# Editing a nanobody against a LexA-type protein

The starting design was a nanobody modeled against a LexA repressor DNA-binding domain-containing protein from Achromobacter. All structures and binding effects here were computed, and none was tested experimentally.

Target sequence: MAHAAQHQAPAAAPKRSTLPLTRRQHEILAFIEMSIKLCGIPPSRVEIAEAFGFRSPNAAEDHLKALHRKGAIDLVPGIARGIRLPSPPSPMWKQP

Starting nanobody: EVQLVESGGGLVQTGGSLRLSCTASGSLSGLLRGGWYRQVPGTQYELVAGITSGGITKYEDSVKGRFTISRDNAKNTLYLQMNSLKPEDTGMYYCAGYFRGSGRPSWGQGTQVTVSS

Backbone model:
């Protein structure tokens, strides 16, 4: 074992990951993007759960954490609408 | 899929009022978020007013106090009441909504609002 001490570092998930999104994750991200574009108001966990038929806001939170780990969104701890997009969304309202 | 149709635009004098309607082909009770956008000549599209399923609203600064967004689920209609209209409010007004289960937003085709001096 010629490894430098590979200690059990705290699980420092990559702060920005480009891992591929699942179909469901793409749908949730699209909802977040359009919520901001349509209303200027990031969605709450309750609103995400309503949008996708989840039984609780905890299920929405789990999806948000997964999106954050994959670098698709930034999360502000302790804030119900604390979701930020790393890049500005494309103008989807431009649908003549 | 839900289709949205705007109506209520037209020509109005400065200081006048208009009420825009956005009627959904399906139940508006499934509307998770909706809003009104406008394109003013020489500018990009901008959010005018937005509303969430829980009734939280947001207004572009230049329309606060003059415009009111509301919804009437019984009539499947999203409204924009526009009071104290100014020439700079002139533009094409679009309704958009994200409905439960759709996976993408629905858009109207727009209604023209022209405010004369």
């Amino acid at each position: 074992m010629a490894h430098a001490a590979q200690h059990q570092a705290p699980a420092a998930a990559p702060k920005r990951s480009t891992l591929p999104l699942t179909r469901r994750q793409h749908e949730i991200l699209a909802f977040i993007e359009m919520s901001i574009k349509l209303c200027g108001i990031p969605p709450s966990r309750v609103e995400i759960a309503e949008a996708f038929g989840f039984r609780s806001p905890n299920a929405a939170e789990d999806h948000l954490k997964a999106l954050h780990r994959k670098g698709a969104i930034d999360l502000v701890p302790g804030i119900a609408r604390g979701i930020r997009l790393p890049s500005p969304p494309s103008p989807m309202w431009k649908q003549p | 899929e839900v289709q949205l149709v705007e109506s209520g635009g037209g020509l109005v004098q400065t200081g006048g009022s208009l009420r825009l309607s956005c009627t959904a082909s399906g139940s508006l009770s499934g509307l998770l978020r909706g809003g009104w956008y406008r394109q003013v000549p020489g500018t990009q599209y901008e959010l005018v007013a937005g509303i969430t399923s829980g009734g939280i609203t947001k207004y572009e600064d230049s329309v606060k106090g003059r415009f009111t967004i509301s919804r009437d689920n019984a009539k499947n209609t999203l409204y924009l009441q526009m009071n104290s209209l100014k020439p700079e409010d002139t533009g094409m007004y679009y309704c958009a909504g994200y409905f439960r289960g759709s996976g993408r937003p629905s858009w109207g085709q727009g209604t023209q609002v022209t405010v004369s001096s």

Numbering runs sequentially along each chain, without an antibody scheme. The binder's CDR1 lay against the target's helical F31, S35 and A51, while CDR2 reached G40, I41 and E50, and CDR3 met F31, M34 and E50. Framework residues covered the target's L38, C39 and tail around W93. Each round edited the parent sequence, meaning the best binder so far.

## Round 1: R33L/G54R

Binder R33 touched target S35, C39 and I41 and formed a salt bridge with E47, but lay near the like-charged R81. Binder G54 had no steady contact. R33L/G54R left the predicted hold on the target far tighter and became the parent sequence.

L33 nestled against target F31, M34, S35, L38 and C39, while R54 reached V46 and E47. Leucine probably suited that largely nonpolar patch better, though the edits were not tested apart.

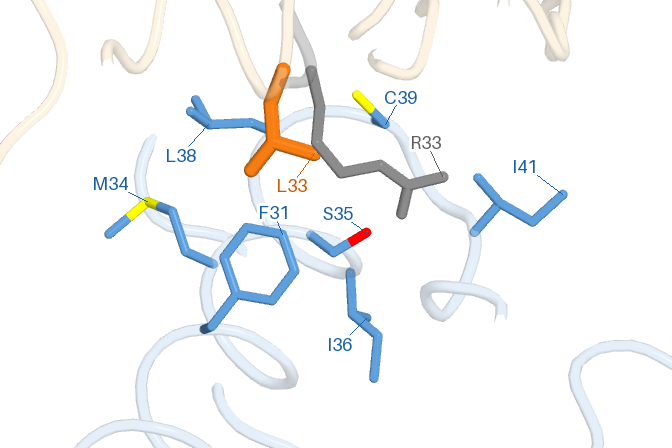
R33L near target F31, M34, S35, L38 and C39, with the old side chain gray, the new one orange and target residues blue. These views use one predicted model apiece and draw its polar contacts as dashes; some don't hold up in repeat predictions, and the text doesn't count them.

## Round 2: K58R

Binder K58 only grazed target C39 and G40. Owing to K58R, the modeled complex weakened.

Arginine kept the positive charge and also brushed target I41. Such faint contacts did not explain the loss.

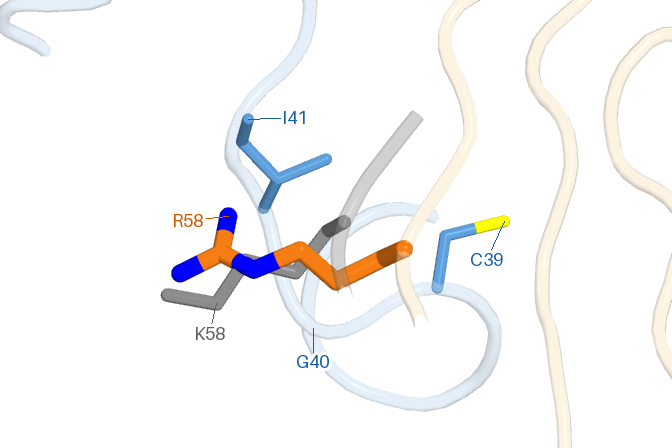
K58R beside target C39, G40 and I41.

## Round 3: S53Y/R100I

Binder S53 hydrogen-bonded to target E50, and binder R100 to that residue's backbone. The S53Y/R100I variant was predicted to bind far less tightly than the parent sequence.

Y53 found no steady partner, and I100 merely skimmed target E50 and A51. Losing both bonds may have contributed, but neither edit could be singled out.

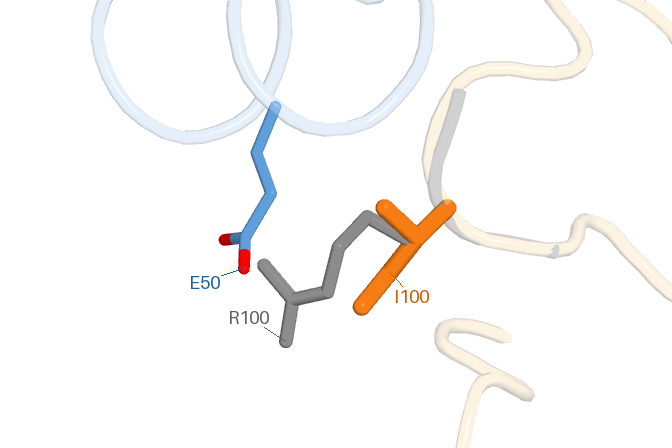
R100I near target E50, with the old binder laid onto the new pose.

## Round 4: L32I

Binder L32 rested on target F31 and A51. L32I loosened the predicted hold.

Isoleucine kept both partners and added target E50, so the contacts offered no clear cause. Branching next to the backbone may have suited this spot less well.

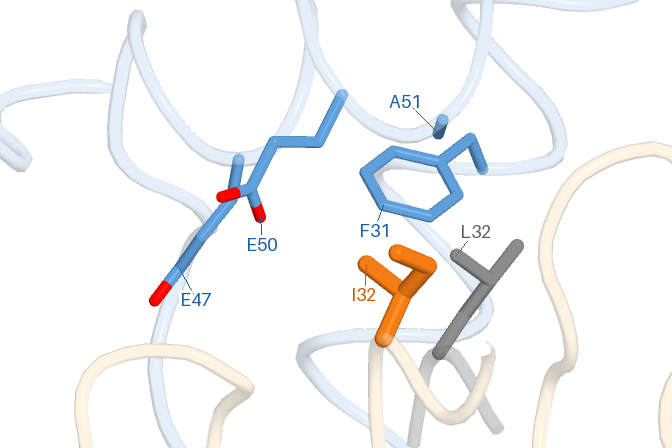
L32I among target F31, E50 and A51.

## Round 5: I56L

Binder I56 leaned on target R81. With I56L, the modeled complex stayed about as strong, and the parent sequence was retained.

Leucine touched target I41 as well as R81, but exchanging one hydrocarbon side chain for another apparently offered the charged arginine nothing new.

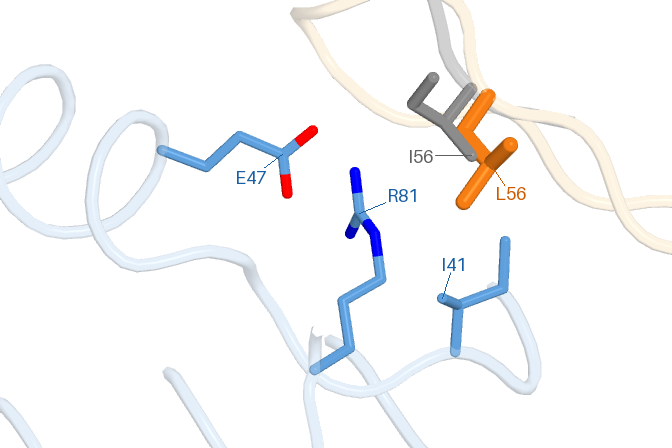
I56L near target I41 and R81.

## Round 6: I56T

The same binder I56, lying against target R81, was changed to threonine. The I56T variant was expected to bind more tightly and became the parent sequence.

T56 touched target I41 and R81, as leucine had, but also hydrogen-bonded to R81. That bond, which neither hydrocarbon side chain could supply, was the likely advantage. Binder T52 and K58 also settled against target I41.

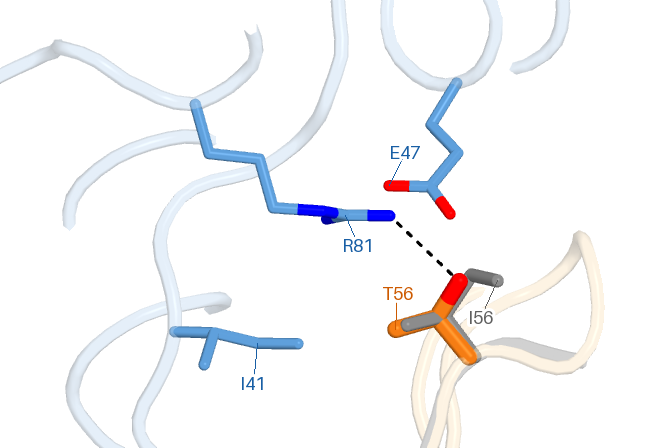
I56T near target I41 and R81, with the old binder laid onto the new pose.

## Round 7: L33R/R54A

Binder L33 covered the target patch from F31 to C39. Binder R54 lay along target V46 and E47 and now formed a salt bridge with E50. L33R/R54A left the predicted hold looser.

The pose shifted. R33 regained its bonds to target S35 and E47, but A54 had no steady contact, and binder L32 slipped off target F31. Either edit could have been responsible.

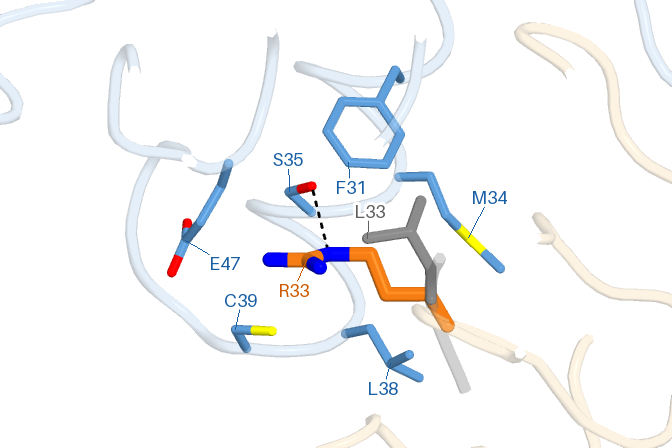
L33R near target F31, S35, L38 and E47.

## Round 8: L33H

Binder L33, seated on target F31, M34, S35, L38 and C39, was next edited alone. Owing to L33H, the modeled complex weakened sharply.

Histidine no longer reached target M34, and binder S53 lost its bond to target E50. A rigid, polar ring probably fitted this patch poorly.

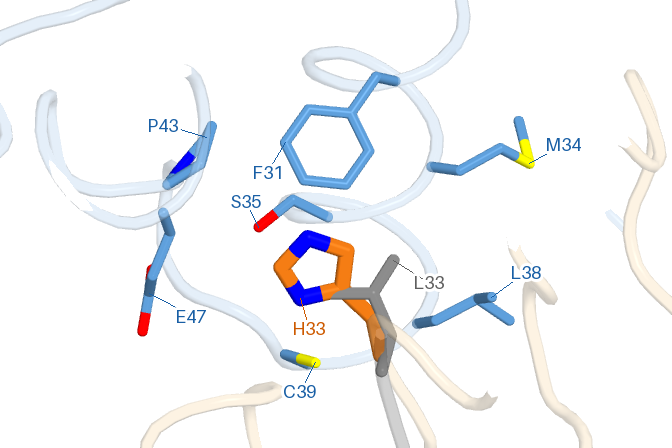
L33H among target F31, M34, S35, L38 and C39.

## Round 9: L33V/G97R

Binder L33 spanned that same patch, while binder G97 scarcely met target L38. The L33V/G97R variant was predicted to bind less tightly than the parent sequence.

V33 kept target S35, L38 and C39 but lost F31 and M34. R97 added bulk and charge without gaining a partner. The pairing left each edit's own effect unknown.

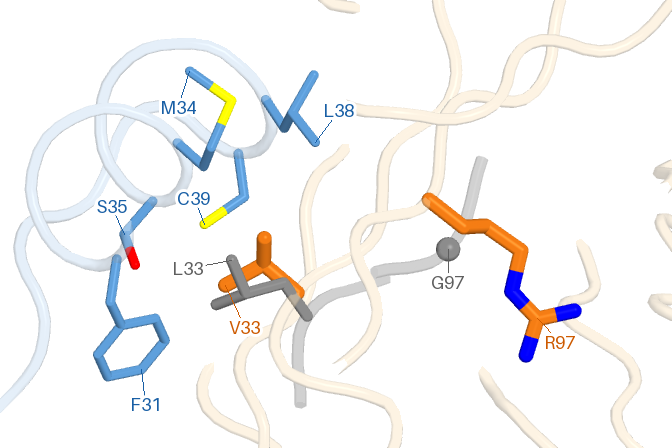
L33V/G97R near target F31, M34, S35, L38 and C39.

## Round 10: L32T/T52S

Binder L32 lay on target F31 and A51, while binder T52 touched target I41 and hydrogen-bonded to E47. L32T/T52S made the predicted hold much looser.

The pose moved: T32 lost target F31, and S52 only brushed C39, with no bond to E47. Both edits removed nonpolar surface, which together may have unseated the binder.

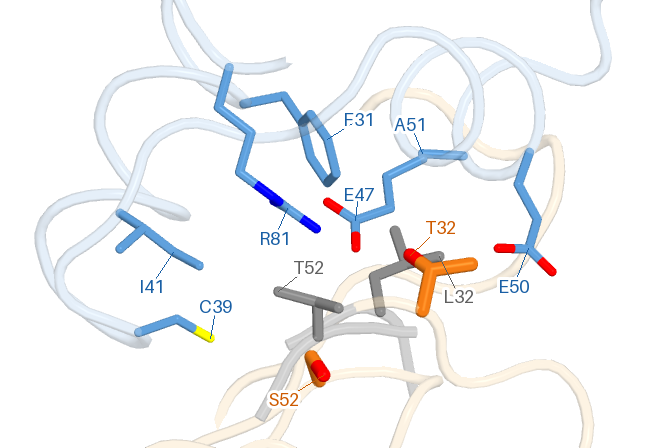
L32T/T52S near target F31, I41, E47 and A51.

## Round 11: L33A

Binder L33 still contacted target F31, M34, S35, L38 and C39. Owing to L33A, the modeled complex strengthened, and this variant became the parent sequence.

Alanine touched only target S35. Elsewhere, binder L47 met target L38 and the backbone of binder R54 bonded to target E47, although binder S53 lost its bond to target E50. A small side chain may have let the surrounding surfaces settle together, outweighing leucine's own contacts.

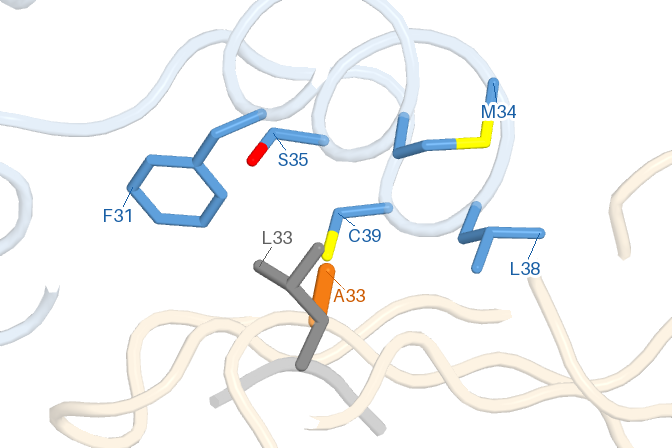
L33A beside target F31, M34, S35, L38 and C39.

## Round 12: R54T

Binder R54 lay along target V46, E47 and E50, with a backbone bond to E47 and a salt bridge to E50. The R54T variant was expected to bind about as well as the parent sequence, which was kept.

Threonine touched and hydrogen-bonded to target E47, suggesting that the salt bridge was dispensable when this contact remained.

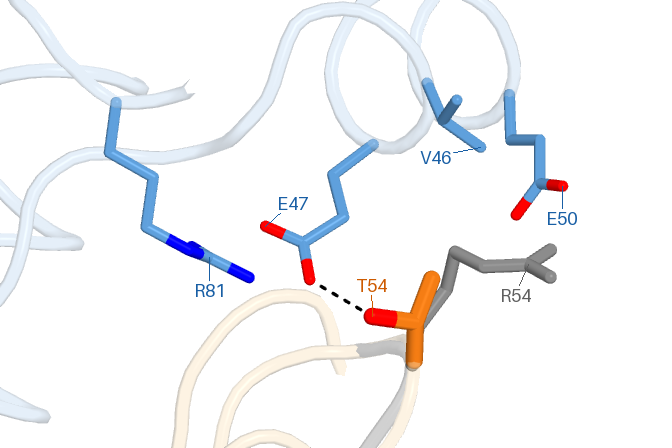
R54T near target V46, E47 and E50.

## Round 13: G34N

Binder G34 made only glancing contact with target L38 and C39. G34N left the predicted hold looser.

Asparagine came no closer, while binder Y94 and W107 lost target Q95, and binder R100 lost its bond to target E50. The added side chain may have disturbed the binder's own packing.

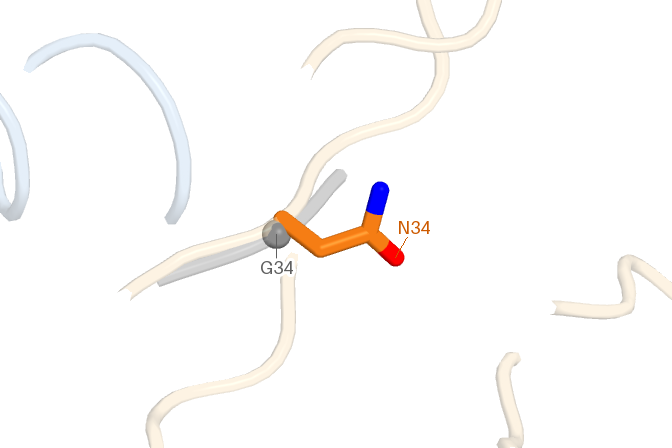
G34N, with no target residue close enough to be drawn.

## Round 14: T52K

Binder T52 sat against target C39 and I41 and hydrogen-bonded to E47. With T52K, the modeled complex weakened greatly.

Lysine gained a hydrogen bond to target S35 and a salt bridge to E47, but brought positive charge near R81. The backbone bond from binder R54 to target E47 also vanished. Repulsion and crowding probably outweighed the new bonds.

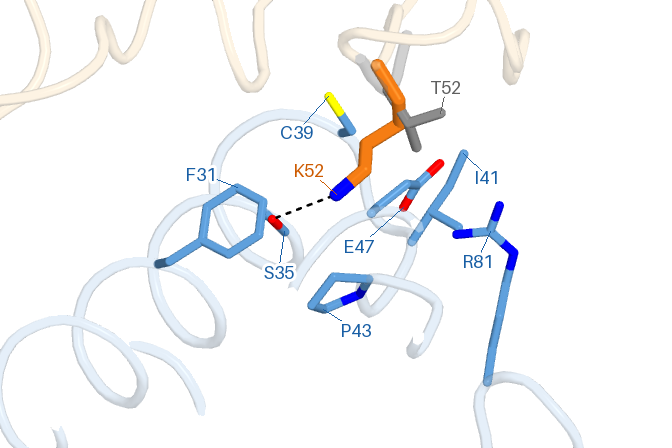
T52K among target S35, I41, E47 and R81.

## Round 15: R100S

Binder R100 hydrogen-bonded to the backbone of target E50 and A51. The R100S variant was predicted to bind about as well as the parent sequence, which stayed in place.

Serine only grazed target A51, so those bonds apparently contributed little. This hinted that the loss in round 3 came from S53Y or from isoleucine itself.

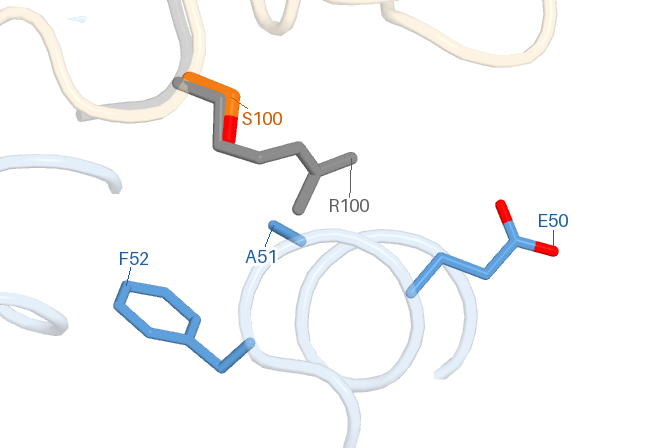
R100S near target E50, A51 and F52.

## Round 16: I51Y

Binder I51 lay just within reach of target C39. I51Y loosened the predicted hold.

Tyrosine gained no partner. Binder Y98 picked up target L38, but binder L47 lost it, so the larger ring may have acted indirectly by rearranging the binder.

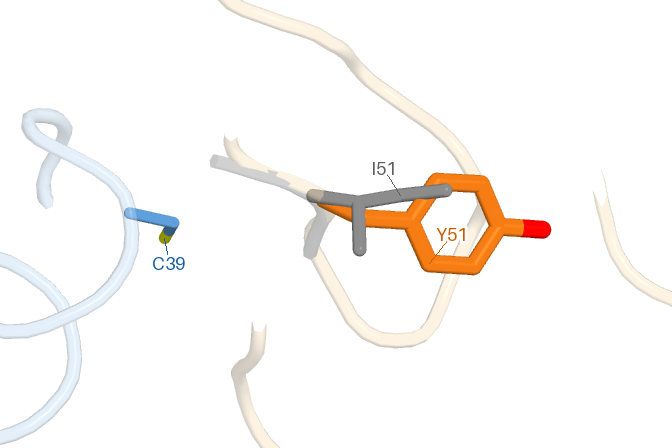
I51Y near target C39.

## Round 17: A33R

Binder A33 touched only target S35. Owing to A33R, the modeled complex weakened severely.

The binder adopted a different pose, with R33 bonded to target S35 and E47 but close to R81. This edit isolated arginine's cost, which probably arose from bulk and like-charge repulsion.

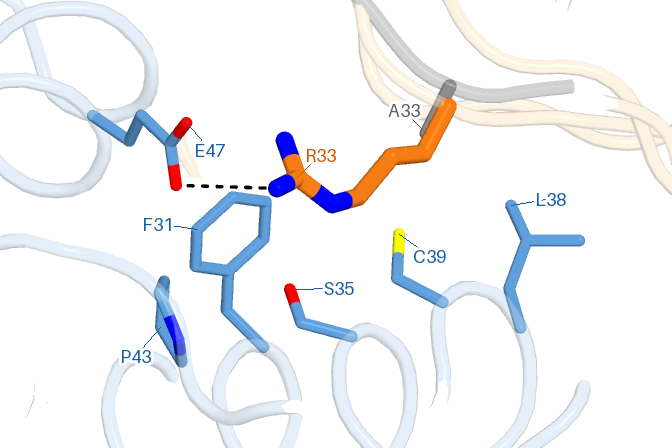
A33R near target S35, E47 and R81, with the old binder laid onto the new pose.

## The resulting design

The best design came from round 11 and carried R33A/G54R/I56T relative to the start. It was predicted to bind far more tightly, with a confidently modeled interface.

Final nanobody: EVQLVESGGGLVQTGGSLRLSCTASGSLSGLLAGGWYRQVPGTQYELVAGITSRGTTKYEDSVKGRFTISRDNAKNTLYLQMNSLKPEDTGMYYCAGYFRGSGRPSWGQGTQVTVSS

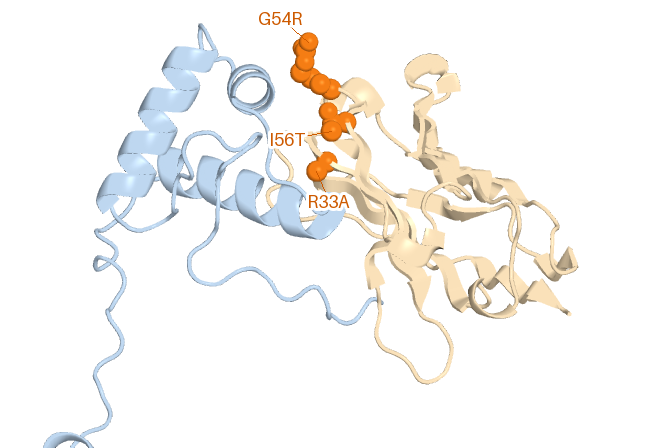
The whole final complex, with the target pale blue, the binder pale orange and side chains differing from the start as orange spheres.

## What this target wants from a binder

The predictions favored nonpolar cover for the target's F31, M34, L38 and C39, supplied by binder L32, Y37, L47, Y98 and P105, with W107 against the target's tail. At binder position 33, facing target S35, alanine did best, followed by leucine.

Around target I41, E47 and R81, they favored compact hydrogen-bonding side chains: binder T52 for target E47 and binder T56 for target R81. Binder position 54 accepted arginine or threonine, both engaging target E47, and position 100 accepted arginine or serine.

The models argued against arginine or histidine at binder position 33 and lysine at 52. Even a salt bridge to target E47 did not pay when it placed positive charge beside R81. They also favored leaving binder L32, G34, I51 and K58 unchanged, although the replacements tried there kept or extended their direct contacts.